# Shaping a minibinder for holo-[acyl-carrier-protein] synthase

The target is bacterial holo-[acyl-carrier-protein] synthase, the enzyme that attaches a phosphopantetheine arm to acyl carrier protein. Its site is mostly helical, with some loop and strand, and mixes hydrophobic, polar and charged side chains.

Target sequence: MRVKCGVDIIEISRVQKSIDNLGVSFLNKIFTEKEIEYCEKKGKSRYEHYAARFAVKEAVFKAISKTLEDKYSISWKNIETTNDEQGRPRVEITNINNNIIEDIDISISHCKEYAIANAVVVLNN

Starting minibinder, 89 residues: SEEEIKELKELIEELKKSEKEIGKVSPEGARFARKIIKAYDEGDLYKLALNSFRLDEILERYGKRGKRFQRLIRRLSRTAIKIYMLIKN

Backbone model:
């Protein structure tokens, strides 16, 4: 059993600046439709949720990138954060060999200025 | 971080070397490659990423001929966005 981890921290104001200045084109290149819908429902606090999802994408990428044959074949949208019925964040990864990852879990935290995400990945074999 | 800044510089140098070959596939593609290089020289990571997204879309039209350059462009856009988002980390 091999376990890999990744962590990422991001300044929320930088995510906000990117979204505000580059608009819908930026959002659609980075975030999935489901992620955008979730974050926009948060209204005034949407930027911390966008930042958290970006941090998840980077944390997961760090955890799995050494295992991938071509780490750049995975885009930001291939790492999608969703929330279960209890509001707990879950992550789905697409455009990879389904047999690589046995299990994955994430954790998110944020304060006024920063969002942080951890990813722990259990690899098959 | 210092690794991403170094990687961005290396990717830009690779793009400069590839510009002529990109132009053989797509003259419009070469124009956006030059816009990416200019944005890097100006320190404008927003414009660099935006033009990289656009060039990726342009190259998509050319199938296999464009695909080899798309890997470079996707590395550029990812690295630029990461530096921009994480510059203080």
């Amino acid at each position: 059993m091999r376990v890999k981890c990744g962590v990422d921290i991001i300044e929320i104001s930088r995510v906000q600046k990117s979204i505000d200045n580059l608009g819908v084109s930026f959002l659609n290149k980075i975030f999935t439709e489901k992620e955008i819908e979730y974050c926009e429902k948060k209204g005034k606090s949407r930027y911390e949720h966008y930042a958290a999802r970006f941090a998840v994408k980077e944390a997961v990428f760090k955890a799995i990138s050494k295992t991938l044959e071509d780490k750049y074949s995975i885009s930001w949208k291939n790492i999608e954060t969703t929330n279960d019925e209890q509001g707990r964040p879950r992550v789905e990864i697409t455009n990879i060999n389904n047999n690589i990852i046995e299990d994955i879990d994430i954790s998110i935290s944020h304060c006024k200025e920063y969002a942080i995400a951890n990813a722990v990945v259990v690899l098959n074999n | 971080s210092e690794e991403e800044i170094k990687e961005l510089k290396e990717l830009i140098e690779e793009l400069k070397k590839s510009e002529k070959e990109i132009g053989k596939v797509s003259p419009e593609g070469a124009r956006f490659a030059r816009k990416i290089i200019k944005a890097y020289d100006e320190g404008d990571l927003y414009k660099l990423a935006l033009n990289s997204f656009r060039l990726d879309e342009i190259l998509e039209r050319y199938g296999k001929r464009g695909k080899r350059f798309q890997r470079l462009i996707r590395r550029l856009s990812r690295t630029a966005i990461k530096i921009y988002m994480l510059i203080k980390n």

All statements about binding here rest on computed structures and outcomes, not on experiments. Each design is made from, and compared with, the best so far, called the reference. Target residues are labelled as such; all others, including every replacement, belong to the binder.

## Design 1: K88R

Q: What happens when arginine replaces lysine in the binder's terminal loop?

A: Predicted affinity is about the same. Neither version docks with confidence, so keeping the charge while changing its shape offers no contacts to compare. The start remains the reference.

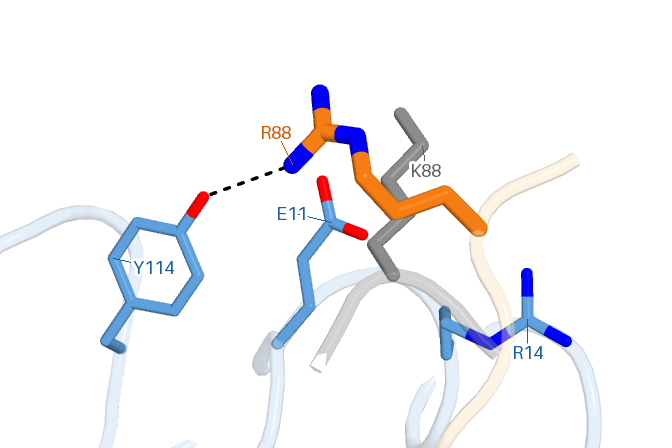
K88R with target E11, R14 and Y114; close-ups show the old side chain in gray, the new in orange and target residues in blue. These views use one predicted model apiece and draw its polar contacts as dashes; the description keeps to bonds found in a majority of the models.

## Design 2: E4L/E57D

Q: How does the binder fare with leucine in helix 1 and a shorter acid in helix 3?

A: Predicted affinity is higher. The binder now takes a defined position, with D57 forming a salt bridge to target K29 and L4 making no consistent target contact. That points toward D57, though this pair alone cannot assign credit. Both replacements carry forward.

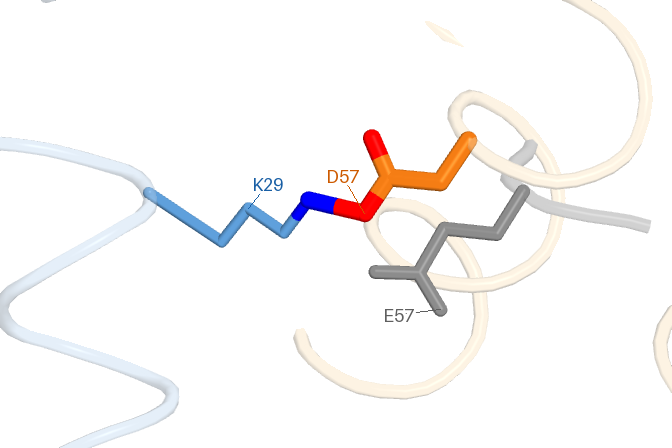
E57D with target K29.

## Design 3: F53N/D57Y

Q: What follows when helix 3 trades a ring for an amide and an acid for a ring?

A: Predicted affinity is far lower, and the reference stays. F53 lay against target K29 while D57 paired with its charge; now the binder cannot be placed reliably. Removing partners for both the lysine's hydrocarbon stem and its charged tip may explain the loss.

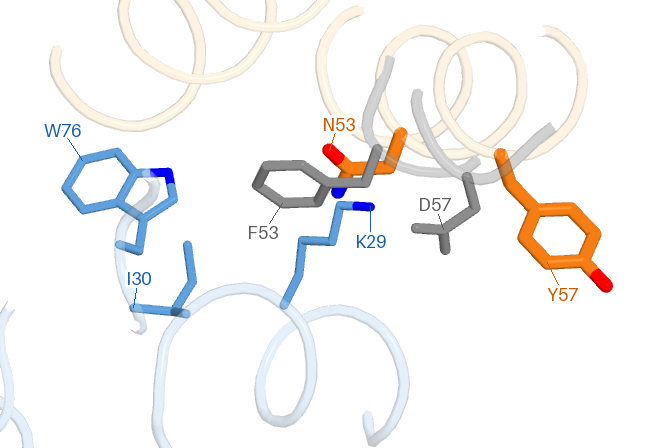
F53N/D57Y with target K29, I30 and W76.

## Design 4: F53E

Q: What if the helix 3 phenylalanine alone changes, to glutamate?

A: The result is lower predicted affinity, with no dependable docking. Glutamate could in principle pair with target K29, but its charge apparently cannot substitute for the ring's packing there. F53 is retained.

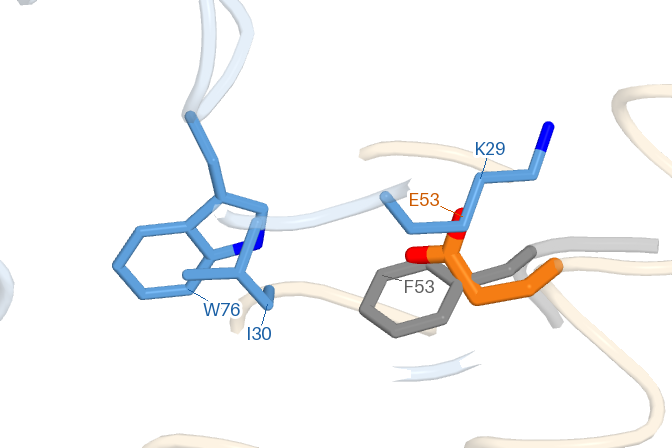
F53E with target K29, I30 and W76.

## Design 5: Y46E/D57W

Q: How does helix 3 respond to glutamate at 46 and tryptophan at 57?

A: This design has far lower predicted affinity and is dropped. In the reference, Y46 rests against target N21 and L22, and D57 bridges to target K29. The variant's placement is uncertain. Lost packing, lost charge pairing or tryptophan's bulk could each contribute.

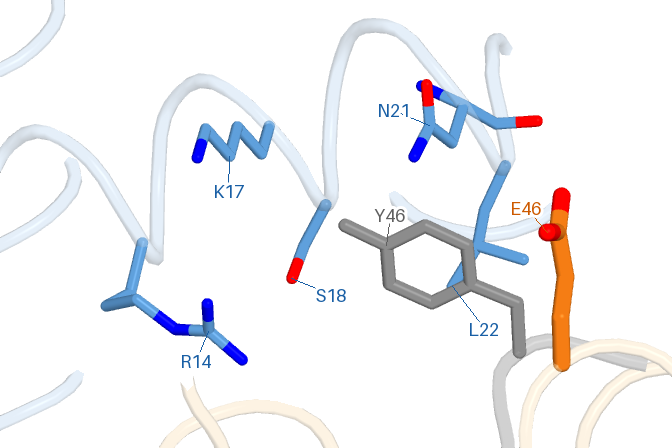
Y46E with target R14, K17, S18, N21 and L22.

## Design 6: R78Y

Q: What does tyrosine do in place of this helix 4 arginine?

A: Predicted affinity is essentially unchanged, so R78 stays. Its salt bridge to target E58 becomes a hydrogen bond, and the ring still meets target F61 and W76, though not target Y72. Elsewhere, Y84 gains a hydrogen bond to target N21 while I81 leaves target F54. The gains and losses seem to balance.

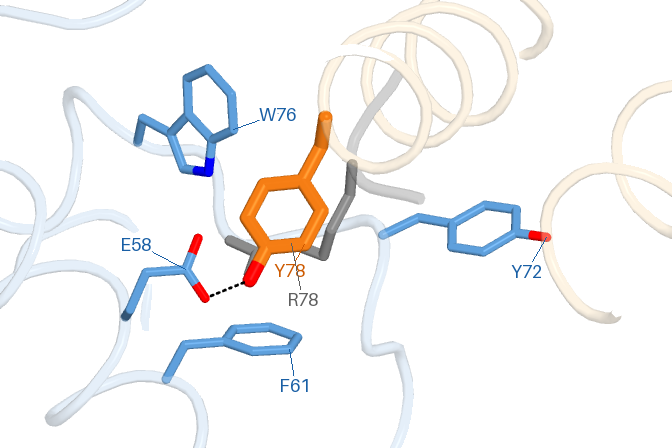
R78Y with target E58, F61, Y72 and W76.

## Design 7: Y46K

Q: What does lysine do in place of this helix 3 tyrosine?

A: Predicted affinity is far higher, and Y46K joins the reference. Where tyrosine only rested against target N21 and L22, lysine keeps the leucine contact and hydrogen-bonds to the backbone of target N21. Further along, L50 now meets target L22, F53 meets target F26, and D56 meets target K29.

Helix 4 gives up contacts from R78 to target Y72, I81 to target F54, and M85 to target R14. The flexible lysine may seat helix 3 well enough to outweigh them.

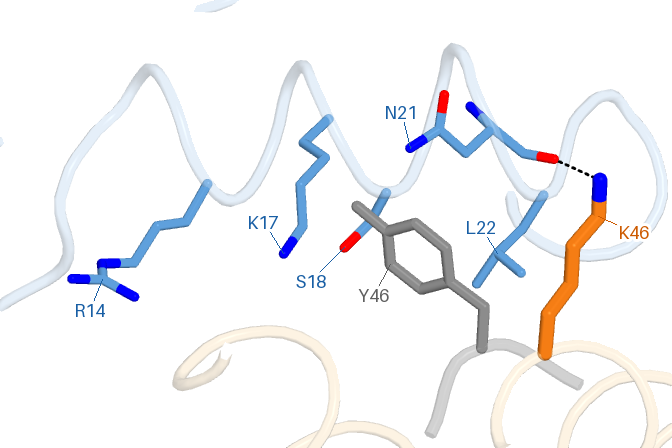
Y46K with target R14, K17, S18, N21 and L22.

## Design 8: K88E/N89E

Q: What comes of making the terminal loop acidic?

A: Predicted affinity holds level, and neither replacement is kept. K88 sat near the like charge of target R14. E88 instead has a backbone hydrogen bond with that arginine, touches target K17 and hydrogen-bonds to target N21. Position 89 goes from grazing target K17 to a backbone hydrogen bond with it. Such bonds may be worth little at a mobile chain end.

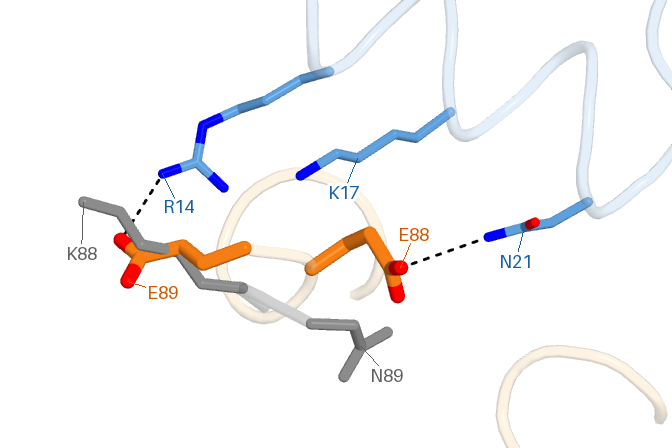
K88E/N89E with target R14, K17 and N21.

## Design 9: A49L

Q: How does enlarging a helix 3 alanine to leucine affect the design?

A: It leaves predicted affinity about where it was. A49 has no persistent target contact, whereas L49 brushes target L22, and I81 regains target F54. This extra packing appears too light to matter here, and A49 remains.

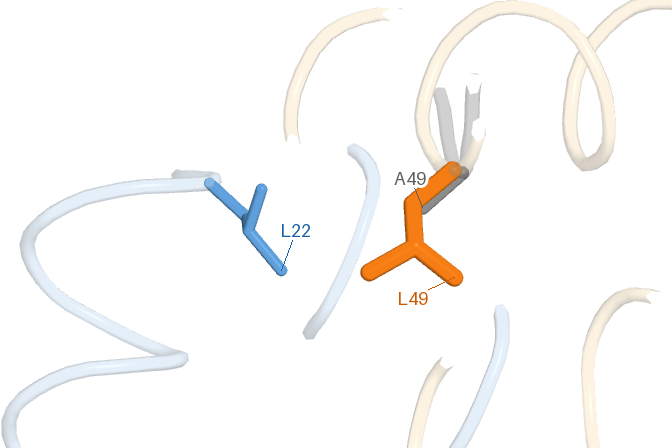
A49L with target L22.

## Design 10: K88Y

Q: What if the terminal loop's lysine becomes an uncharged aromatic residue?

A: Predicted affinity is similar, so the reference stands. Tyrosine removes the positive charge near target R14 but finds no lasting partner. Y84 also slips off target S18, and L86 loses its backbone hydrogen bond with target R14, perhaps offsetting any relief from repulsion.

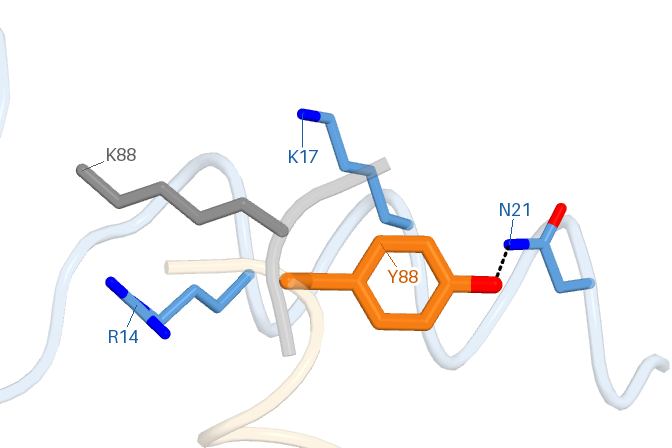
K88Y with target R14, K17 and N21.

## Design 11: R71Y/I81L

Q: How does helix 4 respond to tyrosine at 71 and leucine at 81?

A: The pair gives higher predicted affinity and enters the reference. R71 touched target D70 and formed a salt bridge with it; Y71 forgoes the bridge but spreads across target D70, Y72 and S73. L81 keeps isoleucine's contacts with target F26 and W76 and adds target F54.

Elsewhere, F53 reaches target W76, R74 hydrogen-bonds to the backbone of target Y72, and R78 leans on that same tyrosine. Contacts lapse between F53 and target S25, Y84 and target S18, and M85 and target V15. Fuller coverage of the target's aromatic residues plausibly helps, but neither replacement can be credited alone.

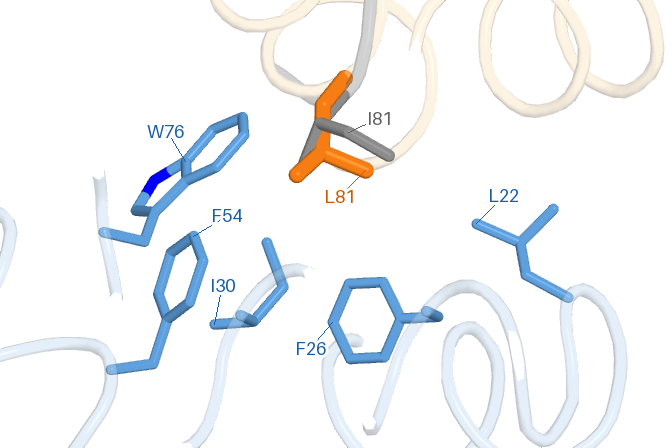
I81L with target L22, F26, I30, F54 and W76.

## Design 12: L50F/I87Q

Q: What results from phenylalanine in helix 3 together with glutamine in the terminal loop?

A: Predicted affinity is much lower, and both are discarded. L50 touched only target L22, while F50 extends to target S25 and F26. Q87 turns a glancing contact with target R14 into a backbone hydrogen bond, and M85 regains target V15. However, F53 loses target F26 and R78 loses target Y72. The new ring may crowd F53, though a cost from I87Q cannot be excluded.

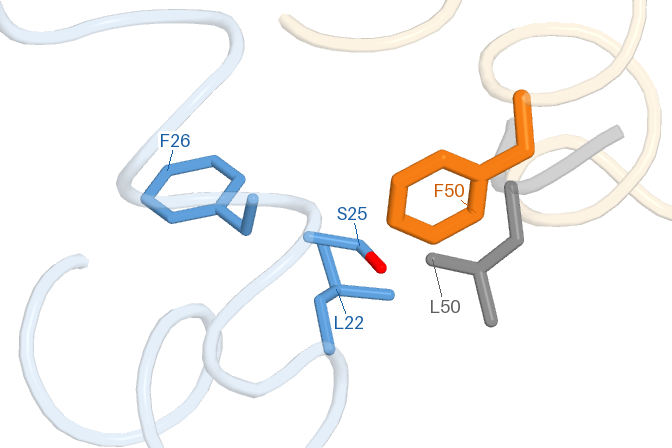
L50F with target L22, S25 and F26.

## Design 13: R74N

Q: What is the effect of shortening this helix 4 arginine to asparagine?

A: Lower predicted affinity follows, so R74 stays. Both residues lie against target Y72 and hydrogen-bond to its backbone, but only arginine also bonds to the backbone of target S73. Although M85 picks up target V15, F53 loses target F26 and W76, and L81 loses target F54. Arginine's reach may help hold the wider interface in register.

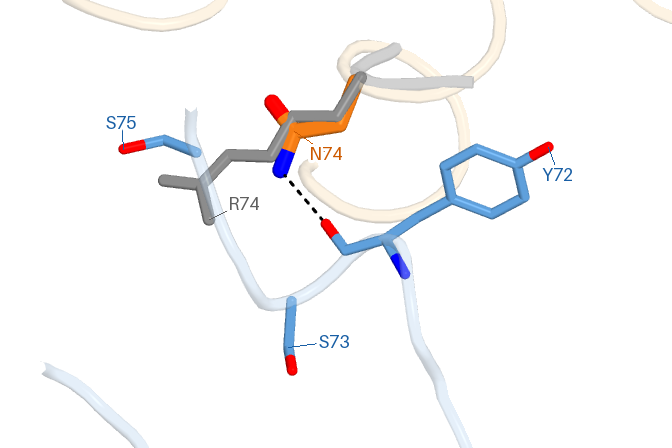
R74N with target Y72, S73 and S75.

## Design 14: L50V/F53E

Q: How do valine and glutamate fare on neighboring turns of helix 3?

A: Predicted affinity is far lower, leaving the reference in place. V50 only skims target L22, where leucine fitted closely. E53 still touches target F26 and K29 but exchanges packing on target W76 for a hydrogen bond. D56 loses its packing and salt bridge with target K29, and the contacts of Y71 and R74 shift. A charge among aromatic rings is probably costly, consistent with design 4, and the shorter valine may add to that.

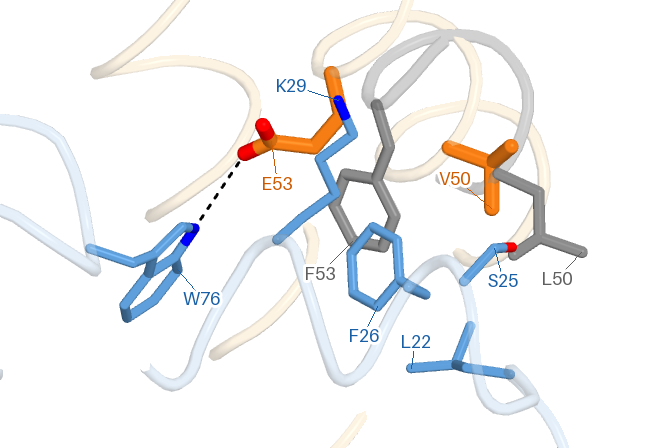
L50V/F53E with target L22, S25, F26, K29 and W76.

## Design 15: F53W/R75K

Q: What happens with a larger ring in helix 3 and a different basic residue in helix 4?

A: The design shows much lower predicted affinity and is set aside. W53 keeps target F26 and K29 but touches target S25 instead of target W76. K75 contacts target Y72 as arginine did, while Y71 loses target S73. Tryptophan may fit the space poorly, but the replacements are not separated, and these modest shifts do not fully explain so large a drop.

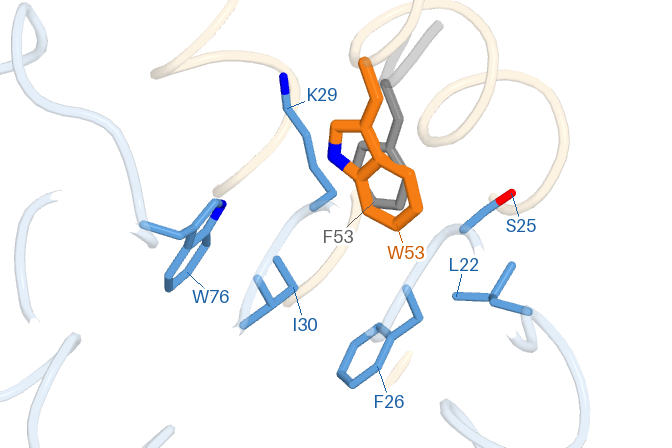
F53W with target L22, S25, F26, K29, I30 and W76.

## Design 16: D57E

Q: What does lengthening this helix 3 acid by one carbon do?

A: It makes predicted affinity lower, and D57 is kept. The salt bridge to target K29 disappears, E57 finds no stable partner, and F53 loses target W76. With charge unchanged, geometry is the likely cause, which supports a role for E57D in design 2.

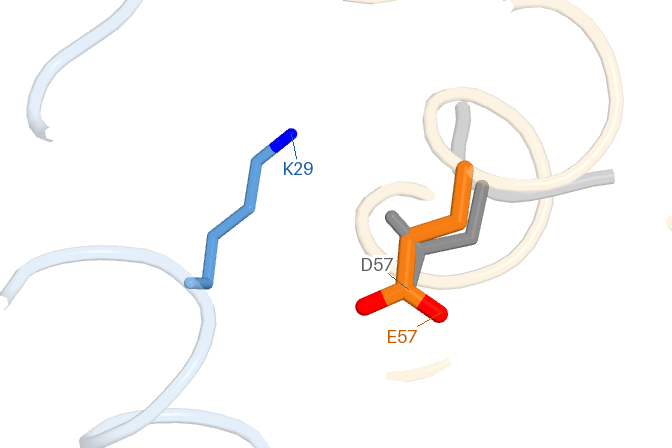
D57E with target K29.

## Design 17: A49L

Q: How does this helix 3 leucine fare now that the reference carries R71Y/I81L?

A: This time predicted affinity is higher, and A49L is carried forward. As before, leucine grazes target L22 where alanine had no regular contact. Now R78 also gains a hydrogen bond to the backbone of target I74. The local contact cannot explain the difference from design 9, so the benefit may be indirect and depend on the altered helix 4.

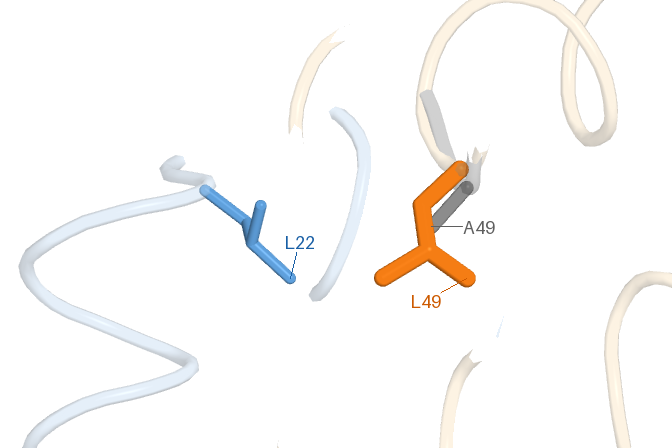
A49L with target L22.

## Design 18: L49V/L81A

Q: What follows from trimming a leucine in each of helices 3 and 4?

A: Predicted affinity is lower, so both leucines stay. V49 brushes target L22 much as leucine did, but A81 retains only target W76, losing target F26 and F54. S77 leaves target W76 and R78 loses its bond to target I74, while R74 gains target S75 and K82 forms a salt bridge with target E58. A gap at 81 is a plausible cause, though L49V may contribute.

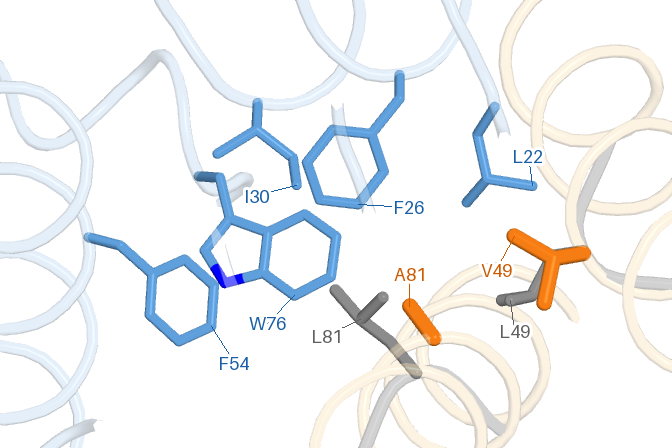
L49V/L81A with target L22, F26, I30, F54 and W76.

## The resulting binder

Design 17 is the best overall. It carries E4L/Y46K/A49L/E57D/R71Y/I81L, with a confidently modelled interface and far higher predicted affinity than the start.

Final sequence: SEELIKELKELIEELKKSEKEIGKVSPEGARFARKIIKAYDEGDLKKLLLNSFRLDDILERYGKRGKRFQYLIRRLSRTALKIYMLIKN

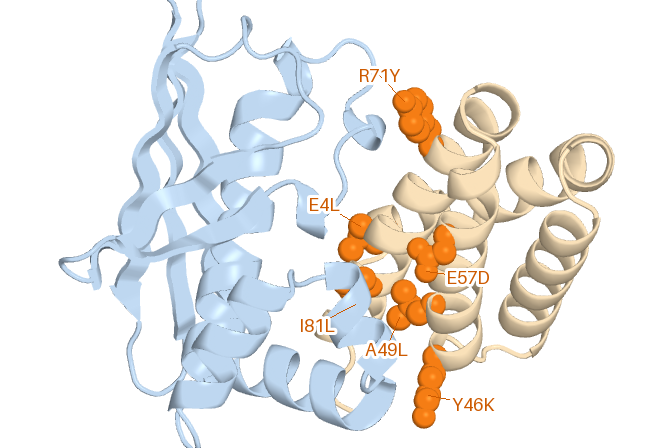
The whole final complex, with the target in pale blue, the binder in pale orange and side chains that differ from the start as orange spheres.

## What this target wants from a binder

Helices 3 and 4 carry the interface. On helix 3, the predictions favor lysine at 46 to bond with the backbone of target N21, and leucines at 49 and 50 beside target L22, although the gain from L49 depends on context. They favor phenylalanine at 53 among target F26, K29 and W76, and aspartate at 57, which joins D56 in pairing with target K29.

On helix 4, they favor the combination of tyrosine at 71, across target D70, Y72 and S73, and leucine at 81, against target F26, F54 and W76. Position 74 suits a long hydrogen-bond donor, while 78 accepts arginine or tyrosine beside target E58 in the one comparison made. Y84 and M85 supply further packing but are never varied.

The predictions argue against glutamate at 53, a longer acid at 57 and a short amide at 74. Paired replacements also suggest avoiding resizing L50, shrinking L81, putting asparagine or tryptophan at 53, an acid at 46 or an aromatic ring at 57. The replacements tried at 88 and 89 leave predicted affinity about the same, and extra contacts alone are no guarantee of a gain.